# Nanobody changes against an Mrr domain protein

An isoleucine sits on a helix near the end of the target chain, a hydrophobic side chain among glutamates and an asparagine. The target is a restriction endonuclease type IV Mrr domain-containing protein from a Planctomycetota bacterium, and the sequence may cover just one domain.

Target sequence: MRGNPFHNKLVEDAKCIFSRFGWKTYTERWFCTNGITTYFDLFARDGPLKIACEIETTSRHAVDNLRKAQAIGMPLWIIVPTRGVRQQIQRSLGCKPVFSGDKPVAVILPDELRQCIEEYINCKPII

Starting nanobody: EVQLVESGGGLVQAGGSLGLSCSASGLTVSTSYNGWYRQAPGKQREFVARITTSGKTDYADTVKGRFTISRDNAKNTVYLQMNSLKPEDTAVYYCSSFRRGGDPYWGQGTLVTVSS

In silico complex, binder last:
Amino acid sequence: MRGNPFHNKLVEDAKCIFSRFGWKTYTERWFCTNGITTYFDLFARDGPLKIACEIETTSRHAVDNLRKAQAIGMPLWIIVPTRGVRQQIQRSLGCKPVFSGDKPVAVILPDELRQCIEEYINCKPII
Amino acid sequence: EVQLVESGGGLVQAGGSLGLSCSASGLTVSTSYNGWYRQAPGKQREFVARITTSGKTDYADTVKGRFTISRDNAKNTVYLQMNSLKPEDTAVYYCSSFRRGGDPYWGQGTLVTVSS
């Protein structure tokens, strides 16, 4: 885990919420697909449902993490601490919807995570 | 007060069948997404089956074709039909109900033992 206490708290808070929904969570899980090695702050799964999560306190790394998720076809949620950071990241992604796998990338606040999990479960991909 | 009560667990021979029930009170199963999970001795809890508010179902690969989740909205009850049981299906089975906009709820579990 990174040494930033605020970042680590956000990761642990997200893990707790996923766990209340019965999901398994993994930190610093890495993947090697098509010669590309990636990992995320948090990987969460519940049976066939999977989601990669990045906790971003700035916009600087969001584009790189998106590119990594897209390269391996992993759905991505970017969890941000404030509406200000969300606006910065959204400006960096532009006005167009951005996809990773077959899902739009979500930039979410910590208090929105529960609703996002509920919606993801109810909107399971066609496959 | 929300309660989820599992029933139907017991001892069964390999190759046999068993039906589990999860009766809900304090919430409505038709407006929730519901699931079954299991935990074998010494192992982590694992996903078994899920049914969404629209009736769409998902299963763990290890139970596909053998287990069926269903829901009776009139009885406010979720079911898990388990066929072709194997010793590795031995576990405590938990039901769950995840209301839209609310906290998730968990039952206390029912033990299923499959003898060889």

All structures and outcomes here come from computation, not experiment. Numbering runs sequentially along each chain and follows no antibody scheme. Each variant is made from and compared with the baseline, the best design so far. The first baseline is the starting nanobody, which has no reliable placement on the target.

## CDR2 and the end of CDR3

R50->K, in the binder's CDR2, is predicted to diminish binding. Lysine keeps the positive charge but gives up arginine's broad, hydrogen-bonding guanidinium group. That group may matter, though neither design is placed well enough to show how. R50 stays.

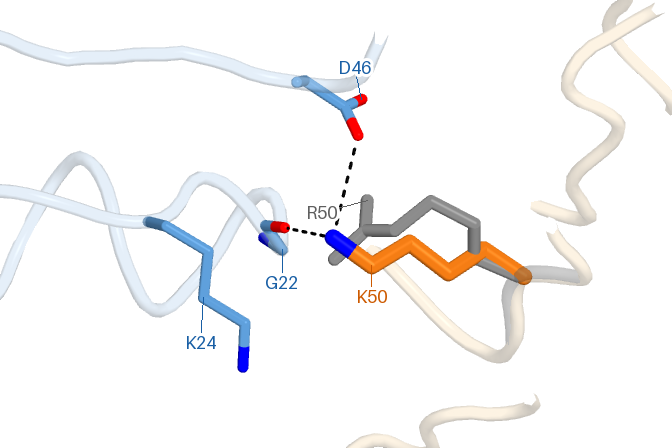
R50->K near target G22, K24 and D46, with the old binder laid onto the new pose, the old side chain gray, the new one orange and target residues blue. Each close-up shows one of several predicted models, with close polar atoms joined by dashes; the text follows the consensus of the predictions, so the two can differ.

With T53->H in CDR2 and P104->D in CDR3, predicted binding is reduced. A small hydroxyl side chain becomes a ring, and a rigid proline becomes an acid. The pose is uncertain and the two effects cannot be separated. Both changes are dropped.

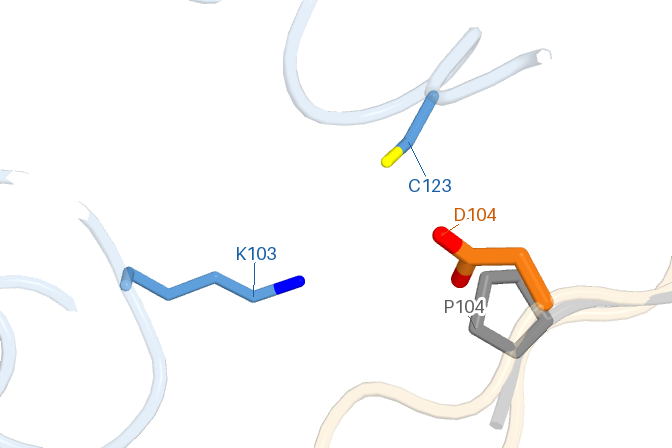
P104->D near target K103 and C123, with the old binder laid onto the new pose.

D58->W in CDR2 is inferior by the score. Tryptophan offers much more surface to bury than aspartate, but no dependable pose emerges to explain the loss. The baseline keeps D58.

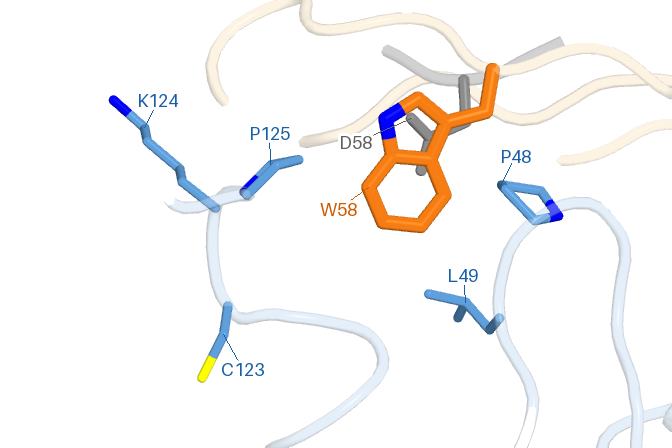
D58->W with target P48, L49, C123, K124 and P125.

R50->G reduces predicted binding and is set aside. Glycine removes the side chain and loosens the backbone. Either could be costly, and the unsettled pose cannot distinguish them.

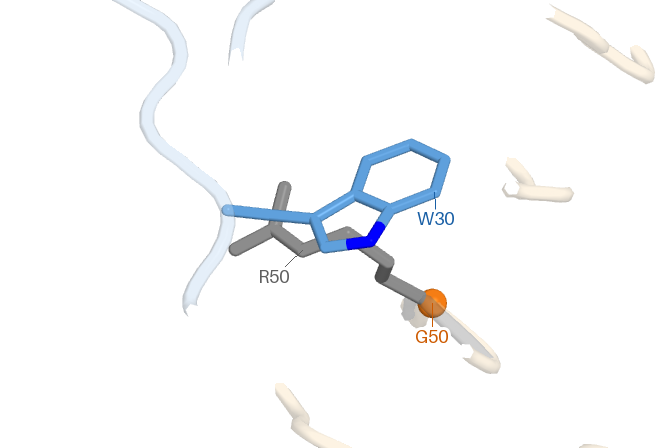
R50->G near target W30, with the old binder superimposed on the new pose.

## CDR3 and CDR1

When F98->L is made in CDR3, the modelled interface deteriorates. Leucine is still hydrophobic, so the size or flatness of the ring may count, although there are no trustworthy contacts to confirm this. F98 is retained.

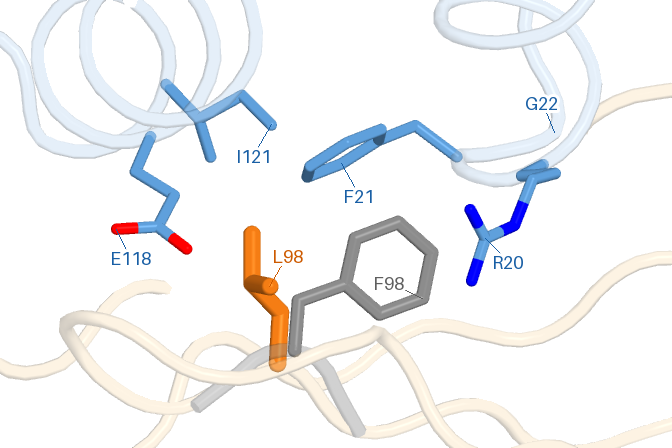
F98->L with target R20, F21, G22, E118 and I121.

G102->I, further along CDR3, leaves predicted binding about the same. A branched hydrophobic side chain in place of flexible glycine does not settle the binder's placement, and the change is not adopted.

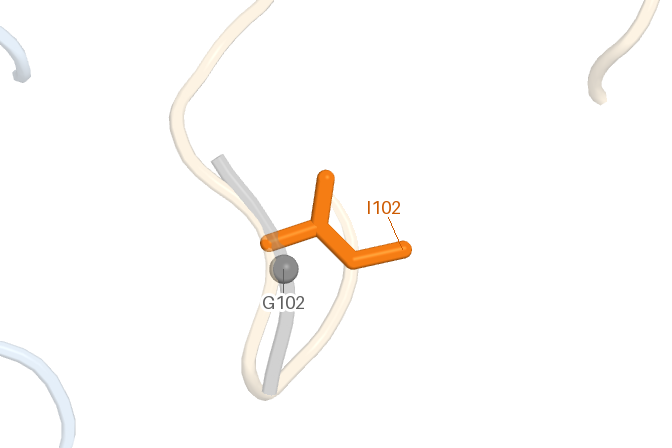
G102->I, with no target residue close enough to draw.

Y33->R in CDR1 is predicted to diminish binding. It trades an aromatic ring for a long, positively charged side chain, and the poses are too doubtful to supply a reason. The baseline stands.

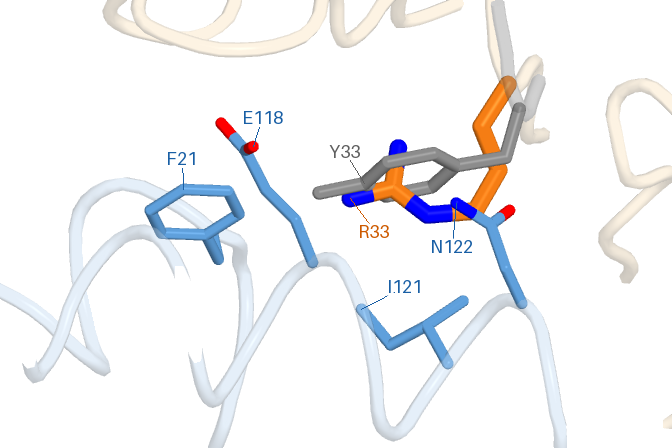
Y33->R with target F21, E118, I121 and N122.

G102->V is roughly level with the baseline by the score. In this variant the valine just grazes target R114 and E118. Such slight contact with charged residues probably offers a hydrophobic group little, and glycine stays.

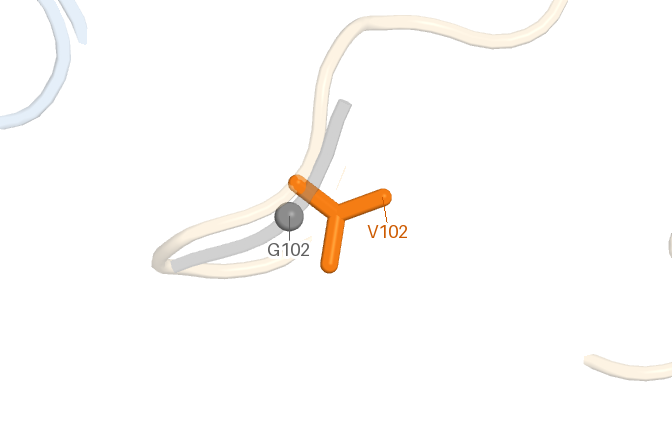
G102->V, with no target residue within drawing distance.

After G102->L, predicted binding is essentially unchanged, and the change is left behind. The placement is unreliable. With isoleucine, valine and leucine all neutral, this position seems to tolerate hydrophobic bulk without profiting from it.

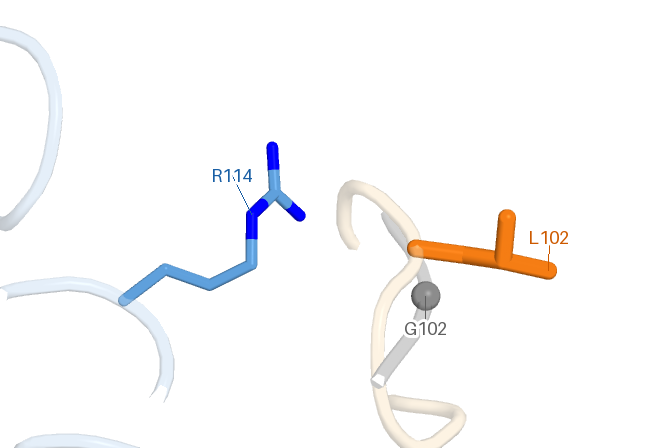
G102->L with target R114.

The CDR3 pair F98->D and P104->W is inferior by the score and is discarded. One change replaces an aromatic ring with a charge, while the other exchanges proline's backbone constraint for a bulky ring. No credible pose accounts for the loss, and neither change can take the blame alone.

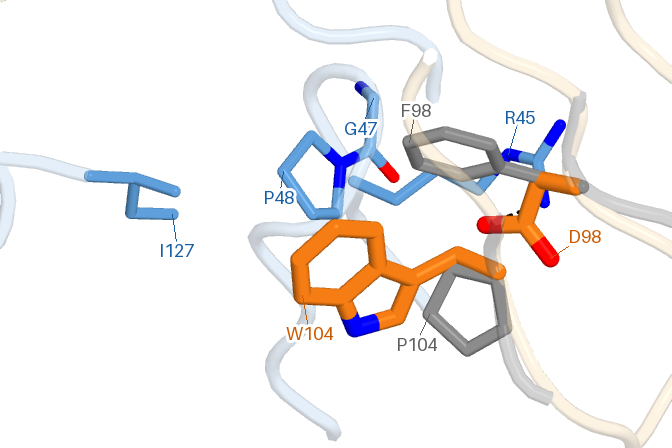
F98->D and P104->W near target R45, G47, P48 and I127, with the old binder laid onto the new pose.

## Along CDR2

With T52->D, the modelled interface deteriorates, so T52 remains. Aspartate removes threonine's methyl group and adds a charge that is costly to bury. Whether that is the cause is unclear, since the binder's position is unresolved.

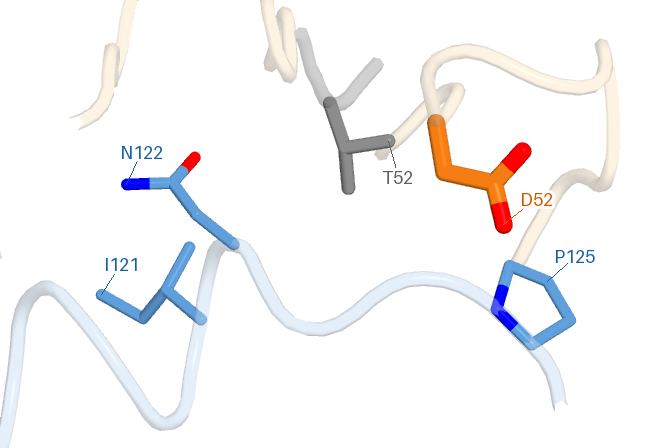
T52->D with target I121, N122 and P125.

R50->D reduces predicted binding and is not kept. This charge reversal also yields no firm contacts. Lysine, glycine and aspartate all fall short here, which suggests that arginine's reach or hydrogen-bonding geometry matters beyond its charge.

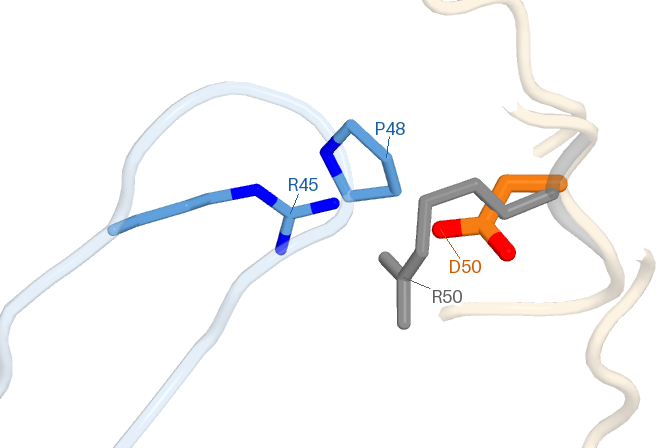
R50->D near target R45 and P48, with the old binder superimposed on the new pose.

K56->R is predicted to boost binding. Where the lysine design has no reliable placement, R56 hydrogen-bonds to the backbone of target I121, the helical isoleucine. Both side chains are positive, so the gain plausibly comes from arginine's longer reach and additional donors, which suit a backbone carbonyl. This variant becomes the baseline.

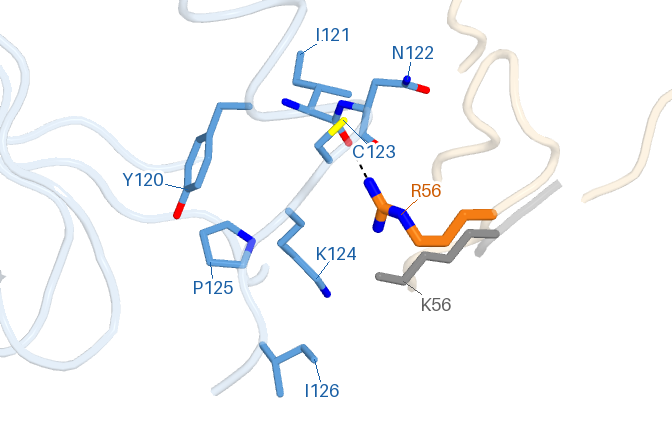
K56->R with the target stretch from Y120 to I126, including I121.

## CDR1 and CDR3 at the target helix

Y33->Q and G102->T, made together on the R56 baseline, are superior by the score. Binder Y33 lies against target E118, I121 and N122, whereas the slimmer Q33 rests only on I121. Position 102 remains peripheral: glycine skims target R114 and E118, and threonine brushes only R114.

The new contacts appear elsewhere. Binder framework residue Y37 hydrogen-bonds to the backbone of target F21, binder F98 meets target I121, and binder R100 settles against target E118. Removing the tyrosine ring may let the binder seat differently, but threonine could also reshape CDR3, and neither change is tested alone. Both enter the baseline.

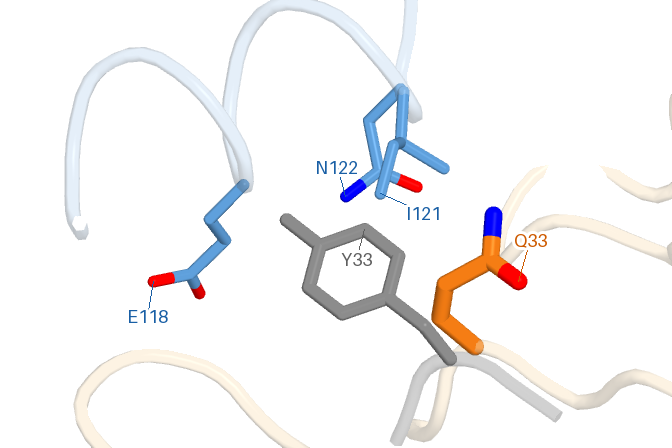
Y33->Q with target E118, I121 and N122.

With Q33->N, the modelled interface improves greatly. Binder Q33 simply leans on target I121, while N33 hydrogen-bonds to target E118 and N122. Asparagine carries the same amide on a chain one methylene shorter, which seems to line it up with these two residues, about a helical turn apart.

The neighbouring loops adjust too. Binder T52 now touches target I121, binder T53 hydrogen-bonds to target N122, and binder R100 reaches target Q115. A hydrogen bond from the backbone of binder G101 to target E118 is lost, apparently a cost the gains outweigh. N33 is carried forward.

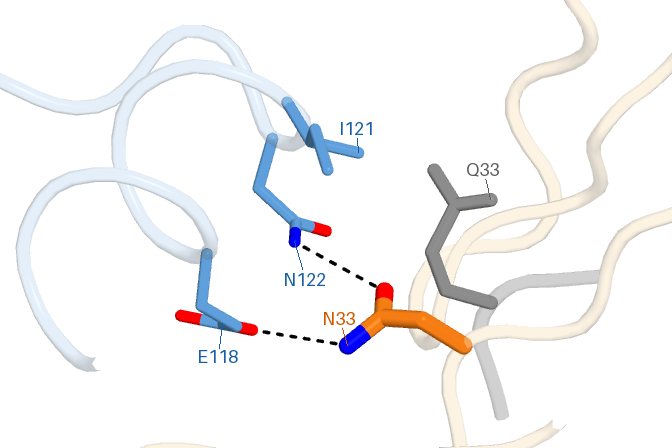
Q33->N with target E118, I121 and N122.

## The whole interface

The best design overall carries Y33->N, K56->R and G102->T relative to the start. It is far superior to the starting nanobody by the score, and its interface is predicted with confidence.

Final nanobody: EVQLVESGGGLVQAGGSLGLSCSASGLTVSTSNNGWYRQAPGKQREFVARITTSGRTDYADTVKGRFTISRDNAKNTVYLQMNSLKPEDTAVYYCSSFRRGTDPYWGQGTLVTVSS

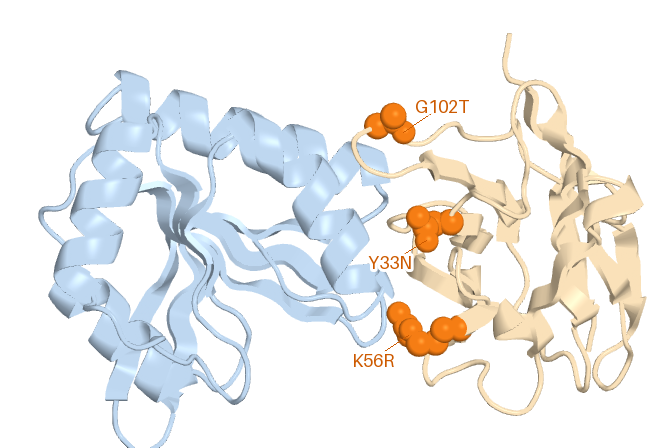
The whole final complex, with the target pale blue, the binder pale orange and the side chains that differ from the start as orange spheres.

The predictions favor a binder that covers target I121 and satisfies the polar groups around it. Binder F98, T52 and R50 lie against the isoleucine, with the F98 ring also touching target F21 and E118. Position 33 is best served by a short amide, which bonds to target E118 and N122, while binder T53 gives N122 another partner. At position 56, arginine is preferred to lysine, reaching the backbone of target I121 and resting against C123.

Charge pairing surrounds this centre. Binder R50 forms a salt bridge with target D46 and hydrogen-bonds to its backbone, which may explain in hindsight why its replacements fare poorly. In CDR3, binder R100 pairs with target E119, and binder D103 with target R20 and R114. Binder P104 fits against target R20 and F21.

The framework also carries part of the modelled interface, although no variant tests it. Binder Y37, R45 and W106 hydrogen-bond to the target backbone at F21, S19 and R20, respectively. Y37 also bonds to target D46, and binder F47 covers the target stretch from D46 to P48.

The predictions argue against lysine, glycine or aspartate at binder position 50, arginine at 33, aspartate at 52, tryptophan at 58 and leucine at 98, and they show no benefit from hydrophobic bulk at 102. Those comparisons all rest on the uncertainly placed starting design, so they may not transfer exactly. What they favor is asparagine at 33 and arginine at 56, alongside a retained arginine at 50, an aromatic ring at 98 and small threonines at 52 and 53.